# Antibody substitutions against a Halioglobus DUF4398 protein

The target was the DUF4398 domain-containing protein from Halioglobus.

Target sequence: MKTLLSIPLFIAATHVSAACYSERPSEAPVLADGSVASKAEMLKSQEAVNDYVAKIRTFLDCNKSRLDDLEHNFYVNEAYSVAGAYNAELQEYRTRDVVAGR

Starting antibody Fv, numbered sequentially along each chain: VH: QVQLVQSGAEVKKPGASVKVSCKASGYTFTDYNLHWVRQAPGQGLEWMGTIDPKDGETNYAQKFQGRVSMTRDTSTSTVYMELSSLRYEDTAVYYCARLLMPYNPRPLDDEDSDKDYWGQGTLVTVSS VL: QSVLTQPASVSGSPGQSITISCTGTSSDVGEYQYVSWYQQHPGKAPKLMIYEVSKRASGVSSRFSGSKSGNTASLTISGLQAEDEADYYCFSGTLSGIYVFGGGTKLTVL

Co-folded model of the target and the binder:
């Protein structure tokens, strides 16, 4: 009854305290050119953009109390801009075969 | 073509739970989140939450935290919304929807990027 | 908890222009950078009219336009017609995946 080795509650508490700290996103991914990219290259670009947006989301969620409005808005705009840029390349990818089939 | 087909109308007593289903077809189920939106008679639209069918991750409006549970079954391409501890004010039409979202890159099988898809709605009536 | 505030009703005569406002209650204007607008006729599911502040959805008349200044988005309907009589909702959200509809505006065409 005097052993300090009854540790399961402390392990659980440590597990619950998981850090909400994340790296500052540094660079947007380089996107495939929809006019020439293969399907596999387009899928890789989609995945890279998803990962980048998720990294921004995690960073903003973890640091919301420490960011001023300008820095917060910068990353929100980055997420929109990168997703929008990919969606533009995707549109080009989808329409290129119609032109080529001329 | 994309379709979202919901389960039929329900009548429930206060304190009960309701589970509404939404079967998706015509697209890759795991590529898009599905949202639940309700509308009480004569009232506005109310966003309840969303589920990512790839991993089952959910986000709920604060008003429904603790009472709503959203799940999915990838083998049947179906999402579920369960609302517990029902009250009279929960009487509403409940919609599932695939909403156009500005933060996400669109999947390769997405048609033109300016479309939403809404289920037909499920009337849930809470009465004695 | 985020709230988008709209006037309860607006009205106009055929041929006029009207504007419906949508104002966020958050002091963080970045949270509402992109706004969508929905039209709903009685008994029908909502129809997407405007997305990403000012882009018209496919098949939507050029009479509908969207804009944003500061924490307020606006839907403008020019050349008002009887079929424009409906409820209108703004919709927005955060990058963290929490979304909200405005309270809705009933447009009456007199």

All structures were predicted, and all outcomes were computed from their interfaces rather than measured.

## Heavy-chain Y103F

Heavy-chain Y103F was predicted to be tolerated, and the starting design remained the baseline. This CDR-H3 tyrosine had rested against target Y80 and hydrogen-bonded to it. Phenylalanine kept the packing without the bond, suggesting that the hydroxyl added little.

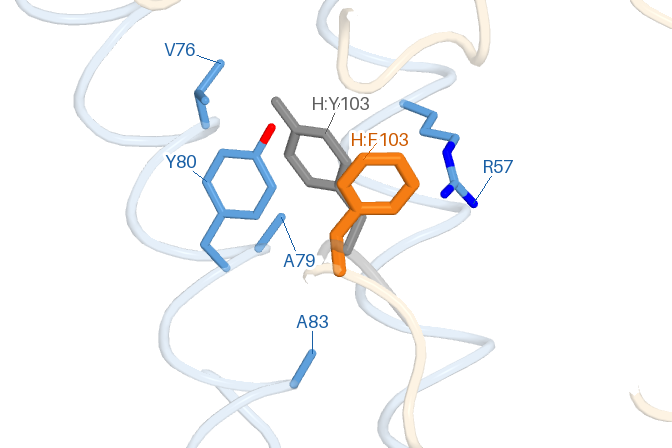
Heavy-chain Y103F, with the old side chain gray, the new one orange, and target residues including V76, A79 and Y80 blue. These views use one predicted model apiece and draw its polar contacts as dashes; a bond that most other predictions lack is treated as absent in the text.

## Light-chain D28S

Light-chain D28S left predicted affinity about the same and was not kept. Neither residue made a lasting target contact from this CDR-L1 position, which probably explains why the charge was dispensable.

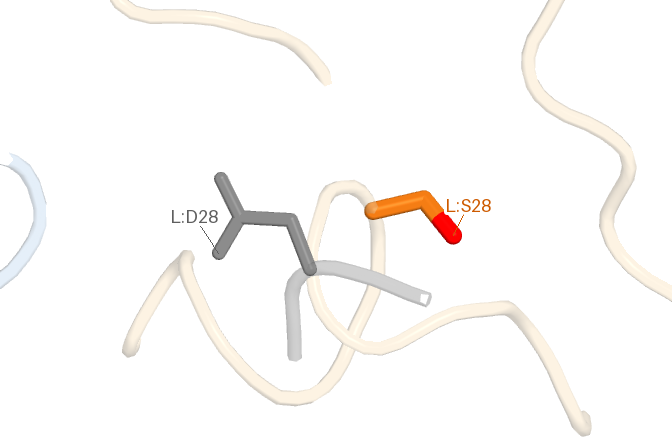
Light-chain D28S, with the old binder overlaid on the new pose and no target residue near enough to draw.

## Heavy-chain D112G

Heavy-chain D112G was predicted to strengthen binding and became the baseline. The CDR-H3 aspartate had no stable target partner, and glycine only grazed target R94. However, heavy-chain D110 gained a salt bridge to that arginine, which also came near the like-charged heavy-chain R106. Glycine's flexibility may have let the loop settle into a better arrangement overall.

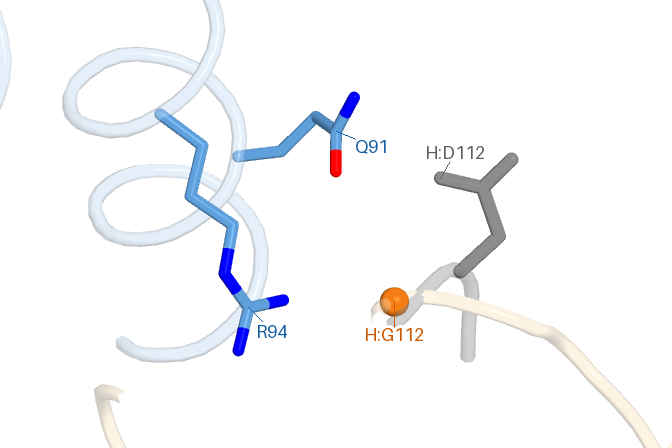
Heavy-chain D112G beside target Q91 and R94.

## Heavy-chain G112T + light-chain L95I

Heavy-chain G112T + light-chain L95I was predicted to be neutral, so the baseline stood. In CDR-L3, isoleucine preserved leucine's backbone hydrogen bond to target R57 and contact with A79, while adding packing against R57. Threonine made no steady contact, and the heavy-chain D110 salt bridge disappeared. Gains elsewhere may have compensated: heavy-chain Y103 reached target V76 and A79, and the heavy-chain L108 backbone bonded to target Q46.

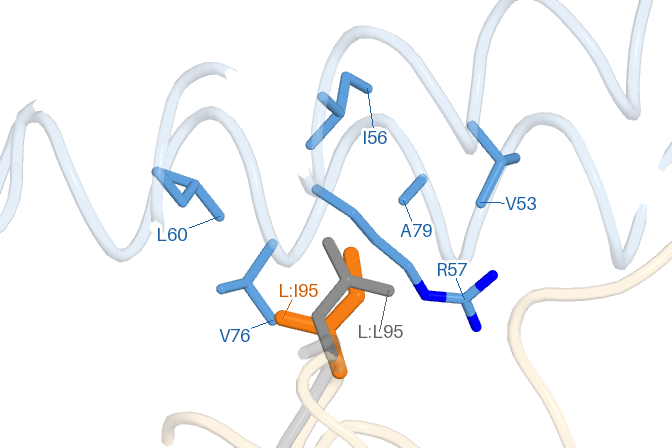
Light-chain L95I among target residues including R57, V76 and A79.

## Heavy-chain P105V + light-chain Y34W

Predicted affinity hardly moved with heavy-chain P105V + light-chain Y34W, and neither was retained. The CDR-H3 proline had nestled against target Q46, V49, N50 and Y86. Valine, also compact and nonpolar, traded target Q46 for A83. In CDR-L1, tryptophan maintained the aromatic contact with target Y80 and added a hydrogen bond to it, without a net gain for the pair.

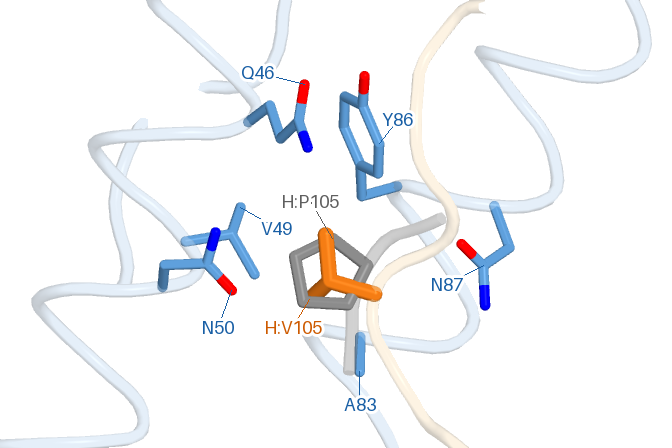
Heavy-chain P105V with target Q46, V49, N50, A83, Y86 and N87.

## Heavy-chain R106Y + P107L + light-chain S96D

Heavy-chain R106Y + P107L + light-chain S96D was predicted to be severely damaging and was discarded. The original heavy-chain residues had made backbone hydrogen bonds to target N87 and R94, while the light-chain serine brushed target R57 and D61. The mutant could not be placed reliably, leaving its contacts unknown. Losing proline's rigidity or putting an acid near target D61 might have hurt, but the substitutions could not be judged separately.

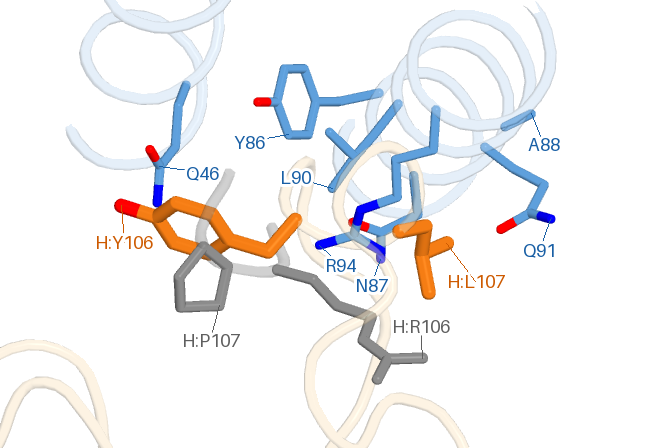
Heavy-chain R106Y + P107L overlaid on the baseline pose, near target N87, L90 and R94.

## Heavy-chain N104D + light-chain Q33R

The calculation was indifferent to heavy-chain N104D + light-chain Q33R, leaving the baseline unchanged. In CDR-H3, aspartate exchanged a backbone hydrogen bond to target N87 for a salt bridge to target R57. In CDR-L1, arginine turned glancing contacts into a hydrogen bond with target N77 and packing against Y80. Heavy-chain D109 also paired with target K39, but heavy-chain D110 lost its bridge to target R94, so gains and losses may have cancelled.

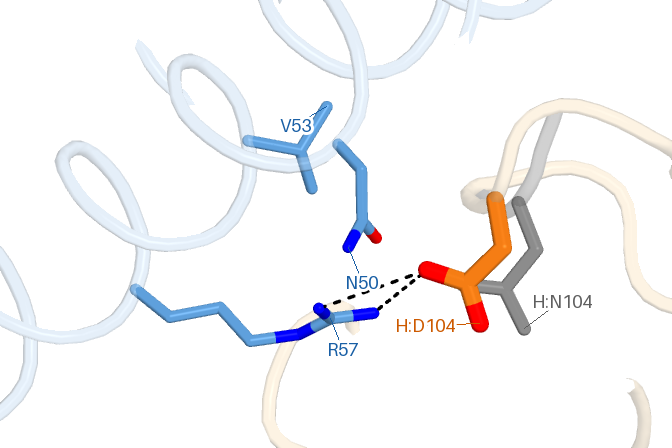
Heavy-chain N104D beside target N50, V53 and R57.

## Heavy-chain P105L

Heavy-chain P105L was predicted to weaken binding and was dropped. Leucine lost target Q46 and gained A83, touching the same residues that valine had. The contacts alone therefore did not explain the decline, though the longer side chain may have fitted less comfortably.

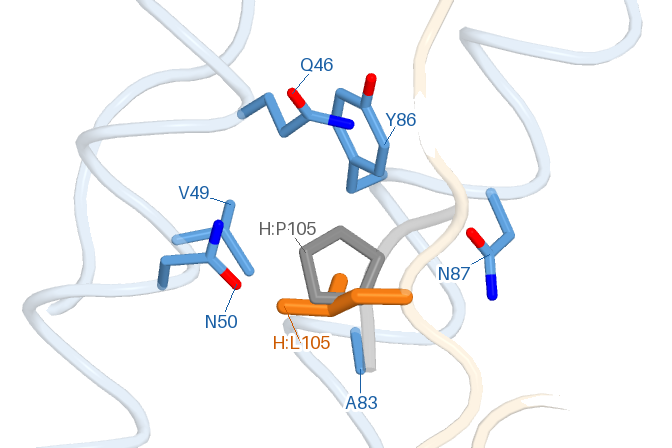
Heavy-chain P105L among target residues including V49, N50, A83 and Y86.

## Heavy-chain P105R + L108R + D109Y

The calculation strongly disfavored heavy-chain P105R + L108R + D109Y, and the baseline stayed. No dependable bound arrangement emerged. Previously, the proline had lain against the target patch around V49 and Y86, the leucine against target K39, M42, L43 and Y93, and the aspartate had no steady partner. Putting charges into both largely nonpolar patches was a plausible cause, although neither arginine was tested alone.

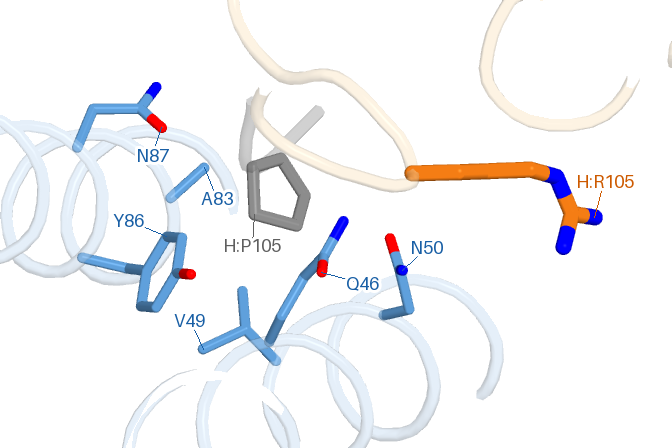
Heavy-chain P105R superimposed on the baseline pose, with target Q46, V49, N50 and Y86 nearby.

## Light-chain Y34R

Light-chain Y34R was predicted to be tolerated but was not carried forward. Arginine lay against target Y80, as tyrosine had, and added a hydrogen bond to target N77. Together with the earlier tryptophan, this suggested that various large side chains could serve here.

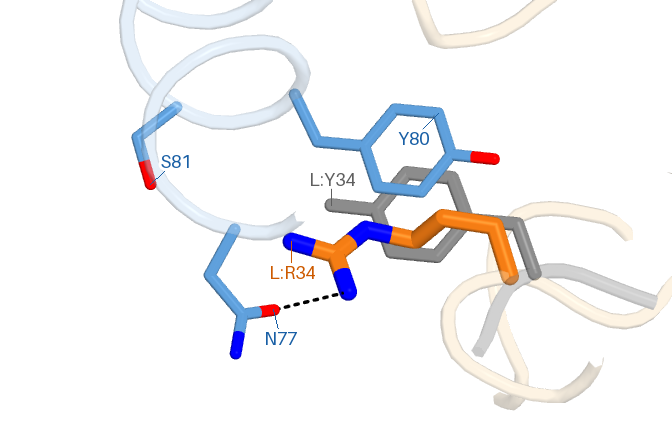
Light-chain Y34R beside target N77, Y80 and S81.

## Heavy-chain Y103P + D110L + light-chain S96A

Predicted affinity was lower for heavy-chain Y103P + D110L + light-chain S96A, which was set aside. Proline still touched target Y80, but leucine gave up the salt bridge to target R94, and alanine lost serine's faint contacts with target R57 and D61. The heavy-chain N104 backbone also released target N87. Proline may have distorted CDR-H3, though the blame could not be assigned to one substitution.

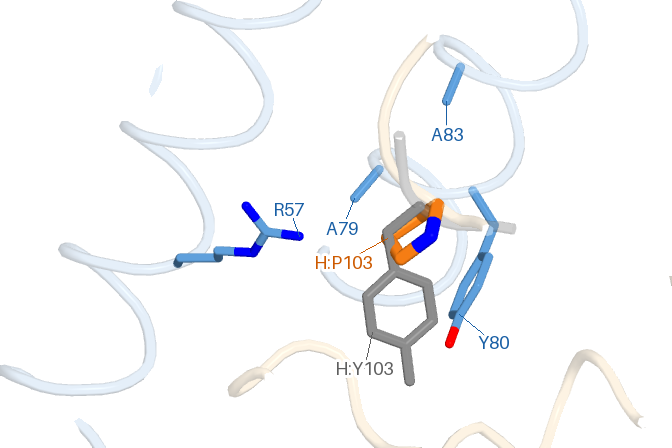
Heavy-chain Y103P with target R57, A79, Y80 and A83.

## Heavy-chain R106H

Heavy-chain R106H was disfavored by the calculation and was not adopted. Histidine retained the packing and backbone bond to target N87 and removed the like-charge encounter with target R94. Heavy-chain D110 lost its salt bridge, while heavy-chain L108 and D109 gained polar contacts with target Q46 and K39, respectively. These mixed changes offered no clear explanation.

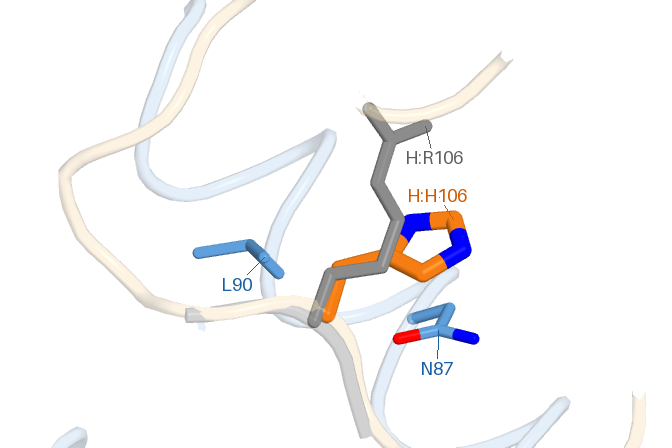
Heavy-chain R106H next to target N87 and L90.

## Light-chain S96Q + G97K

Light-chain S96Q + G97K was predicted to be advantageous and became the baseline. In CDR-L3, glutamine extended serine's light contacts with target R57 and D61 to L60. Lysine replaced a noncontacting glycine and sat near target R57, an ordinarily unfavorable pairing of charges. The benefit may have been indirect, since heavy-chain Y103 now packed against target V76 and A79, and light-chain E31 against target H72.

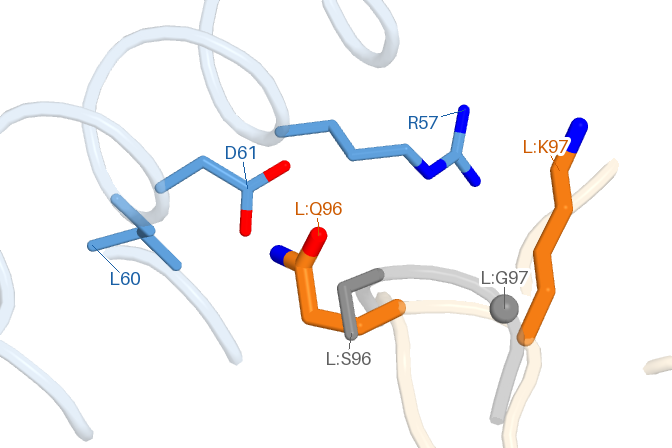
Light-chain S96Q + G97K beside target R57, L60 and D61.

## Heavy-chain P105F

With heavy-chain P105F, predicted affinity was lower, so proline stayed. The ring reached target V53 and A83 but left Q46. Despite new polar contacts farther along the loop, heavy-chain P102, Y103 and D110 lost packing against target Y80, V76 and R94, respectively. As with leucine, the side chain may have been too bulky for this site.

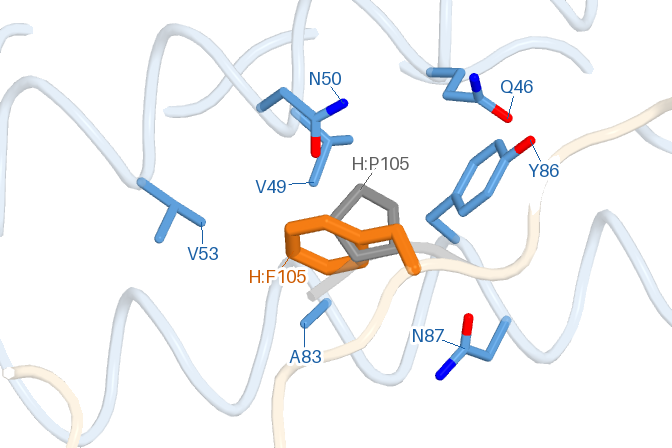
Heavy-chain P105F among target residues including V49, V53, A83 and Y86.

## Heavy-chain M101S

The calculation favored heavy-chain M101S, making this mutant the baseline. Neither methionine nor serine steadily touched the target, so the effect probably came through the shape of CDR-H3. The heavy-chain L108 backbone bonded to target Q46, and light-chain K97 settled against target R57. Meanwhile, heavy-chain D110 lost its bridge to target R94 and light-chain E31 left target H72, so the contacts gave only a partial explanation.

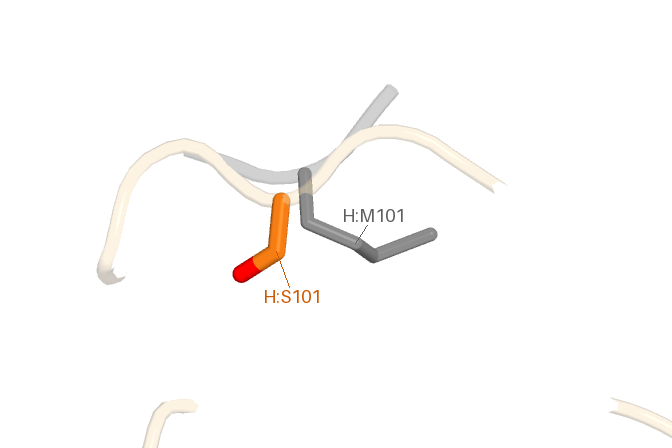
Heavy-chain M101S, with no target residue close enough to show.

## Heavy-chain L108I + light-chain V29N + E31P

Heavy-chain L108I + light-chain V29N + E31P was predicted to strengthen binding, and all three entered the baseline. Isoleucine kept leucine's packing against target K39, M42, L43 and Y93 and added L90, retaining the backbone bond to target Q46 but not R94. In CDR-L1, asparagine lost valine's contact with target D69, while proline skimmed target N73 where glutamate had no partner. A better hydrophobic fit or a stiffer CDR-L1 could have contributed, but neither was isolated.

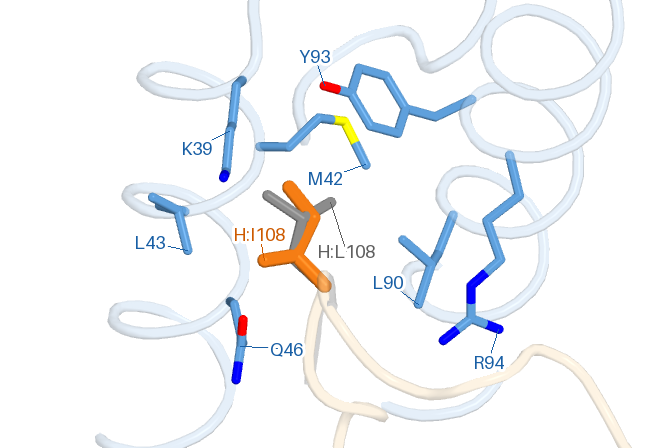
Heavy-chain L108I among target residues including M42, L43, L90 and Y93.

## Heavy-chain Y103M

Heavy-chain Y103M was predicted to weaken binding greatly and was rejected. Tyrosine had spanned target V76, A79 and Y80, whereas methionine reached only Y80. Light-chain E52 also lost its hydrogen bond to target Y80, although the heavy-chain R106 backbone gained one to target Q46. Given the earlier tolerance of phenylalanine, a broad aromatic ring seemed to be what mattered.

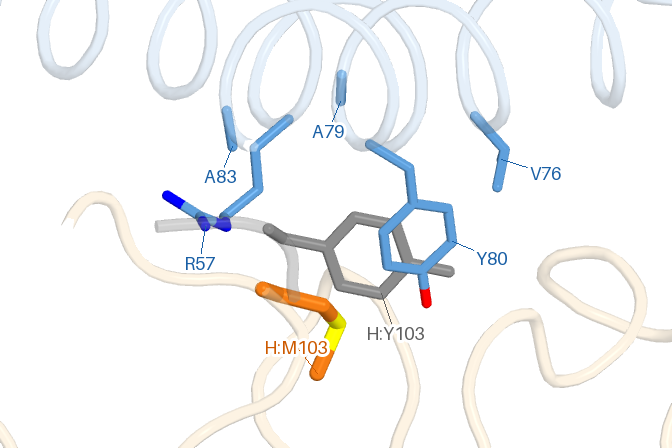
Heavy-chain Y103M with target R57, V76, A79, Y80 and A83.

## The final design and what the predictions favored

The best design combined heavy-chain M101S + L108I + D112G with light-chain V29N + E31P + S96Q + G97K. Its interface was confidently modelled, and its predicted affinity was far higher than that of the start.

Final sequences: VH: QVQLVQSGAEVKKPGASVKVSCKASGYTFTDYNLHWVRQAPGQGLEWMGTIDPKDGETNYAQKFQGRVSMTRDTSTSTVYMELSSLRYEDTAVYYCARLLSPYNPRPIDDEGSDKDYWGQGTLVTVSS VL: QSVLTQPASVSGSPGQSITISCTGTSSDNGPYQYVSWYQQHPGKAPKLMIYEVSKRASGVSSRFSGSKSGNTASLTISGLQAEDEADYYCFSGTLQKIYVFGGGTKLTVL

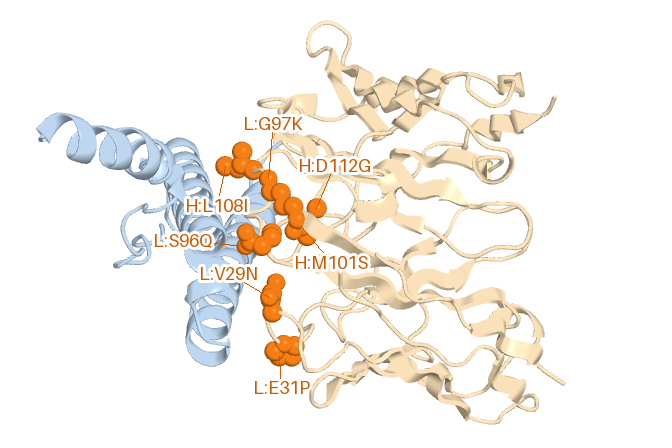
The final complex, with the target pale blue, the binder pale orange and the substituted side chains as orange spheres.

CDR-H3 carried most of the interface with the target's helices. The predictions favored an aromatic residue at heavy-chain 103 against target V76, A79 and Y80, a compact nonpolar one at heavy-chain 105 near target V49 and Y86, and a branched hydrophobic one at heavy-chain 108 against target M42, L43, L90 and Y93. Arginine was preferred to histidine at heavy-chain 106, and small residues did well at heavy-chain 101 and 112 despite little direct contact.

Polar contacts surrounded this packing. The CDR-H3 backbone bonded to target Q46, N87 and R94, and heavy-chain D109 and D110 paired with target K39 and R94, though these salt bridges did not consistently track the outcomes. Light-chain L95, Q96 and K97 covered the region around target R57 and D61, while light-chain 34 accepted several large side chains beside target Y80.

The predictions argued against bulk at heavy-chain 105 and against losing the aromatic ring at heavy-chain 103. Less certainly, because the evidence came from combined substitutions, they also disfavored replacing heavy-chain P107 or putting charges into the hydrophobic sites at heavy-chain 105 and 108.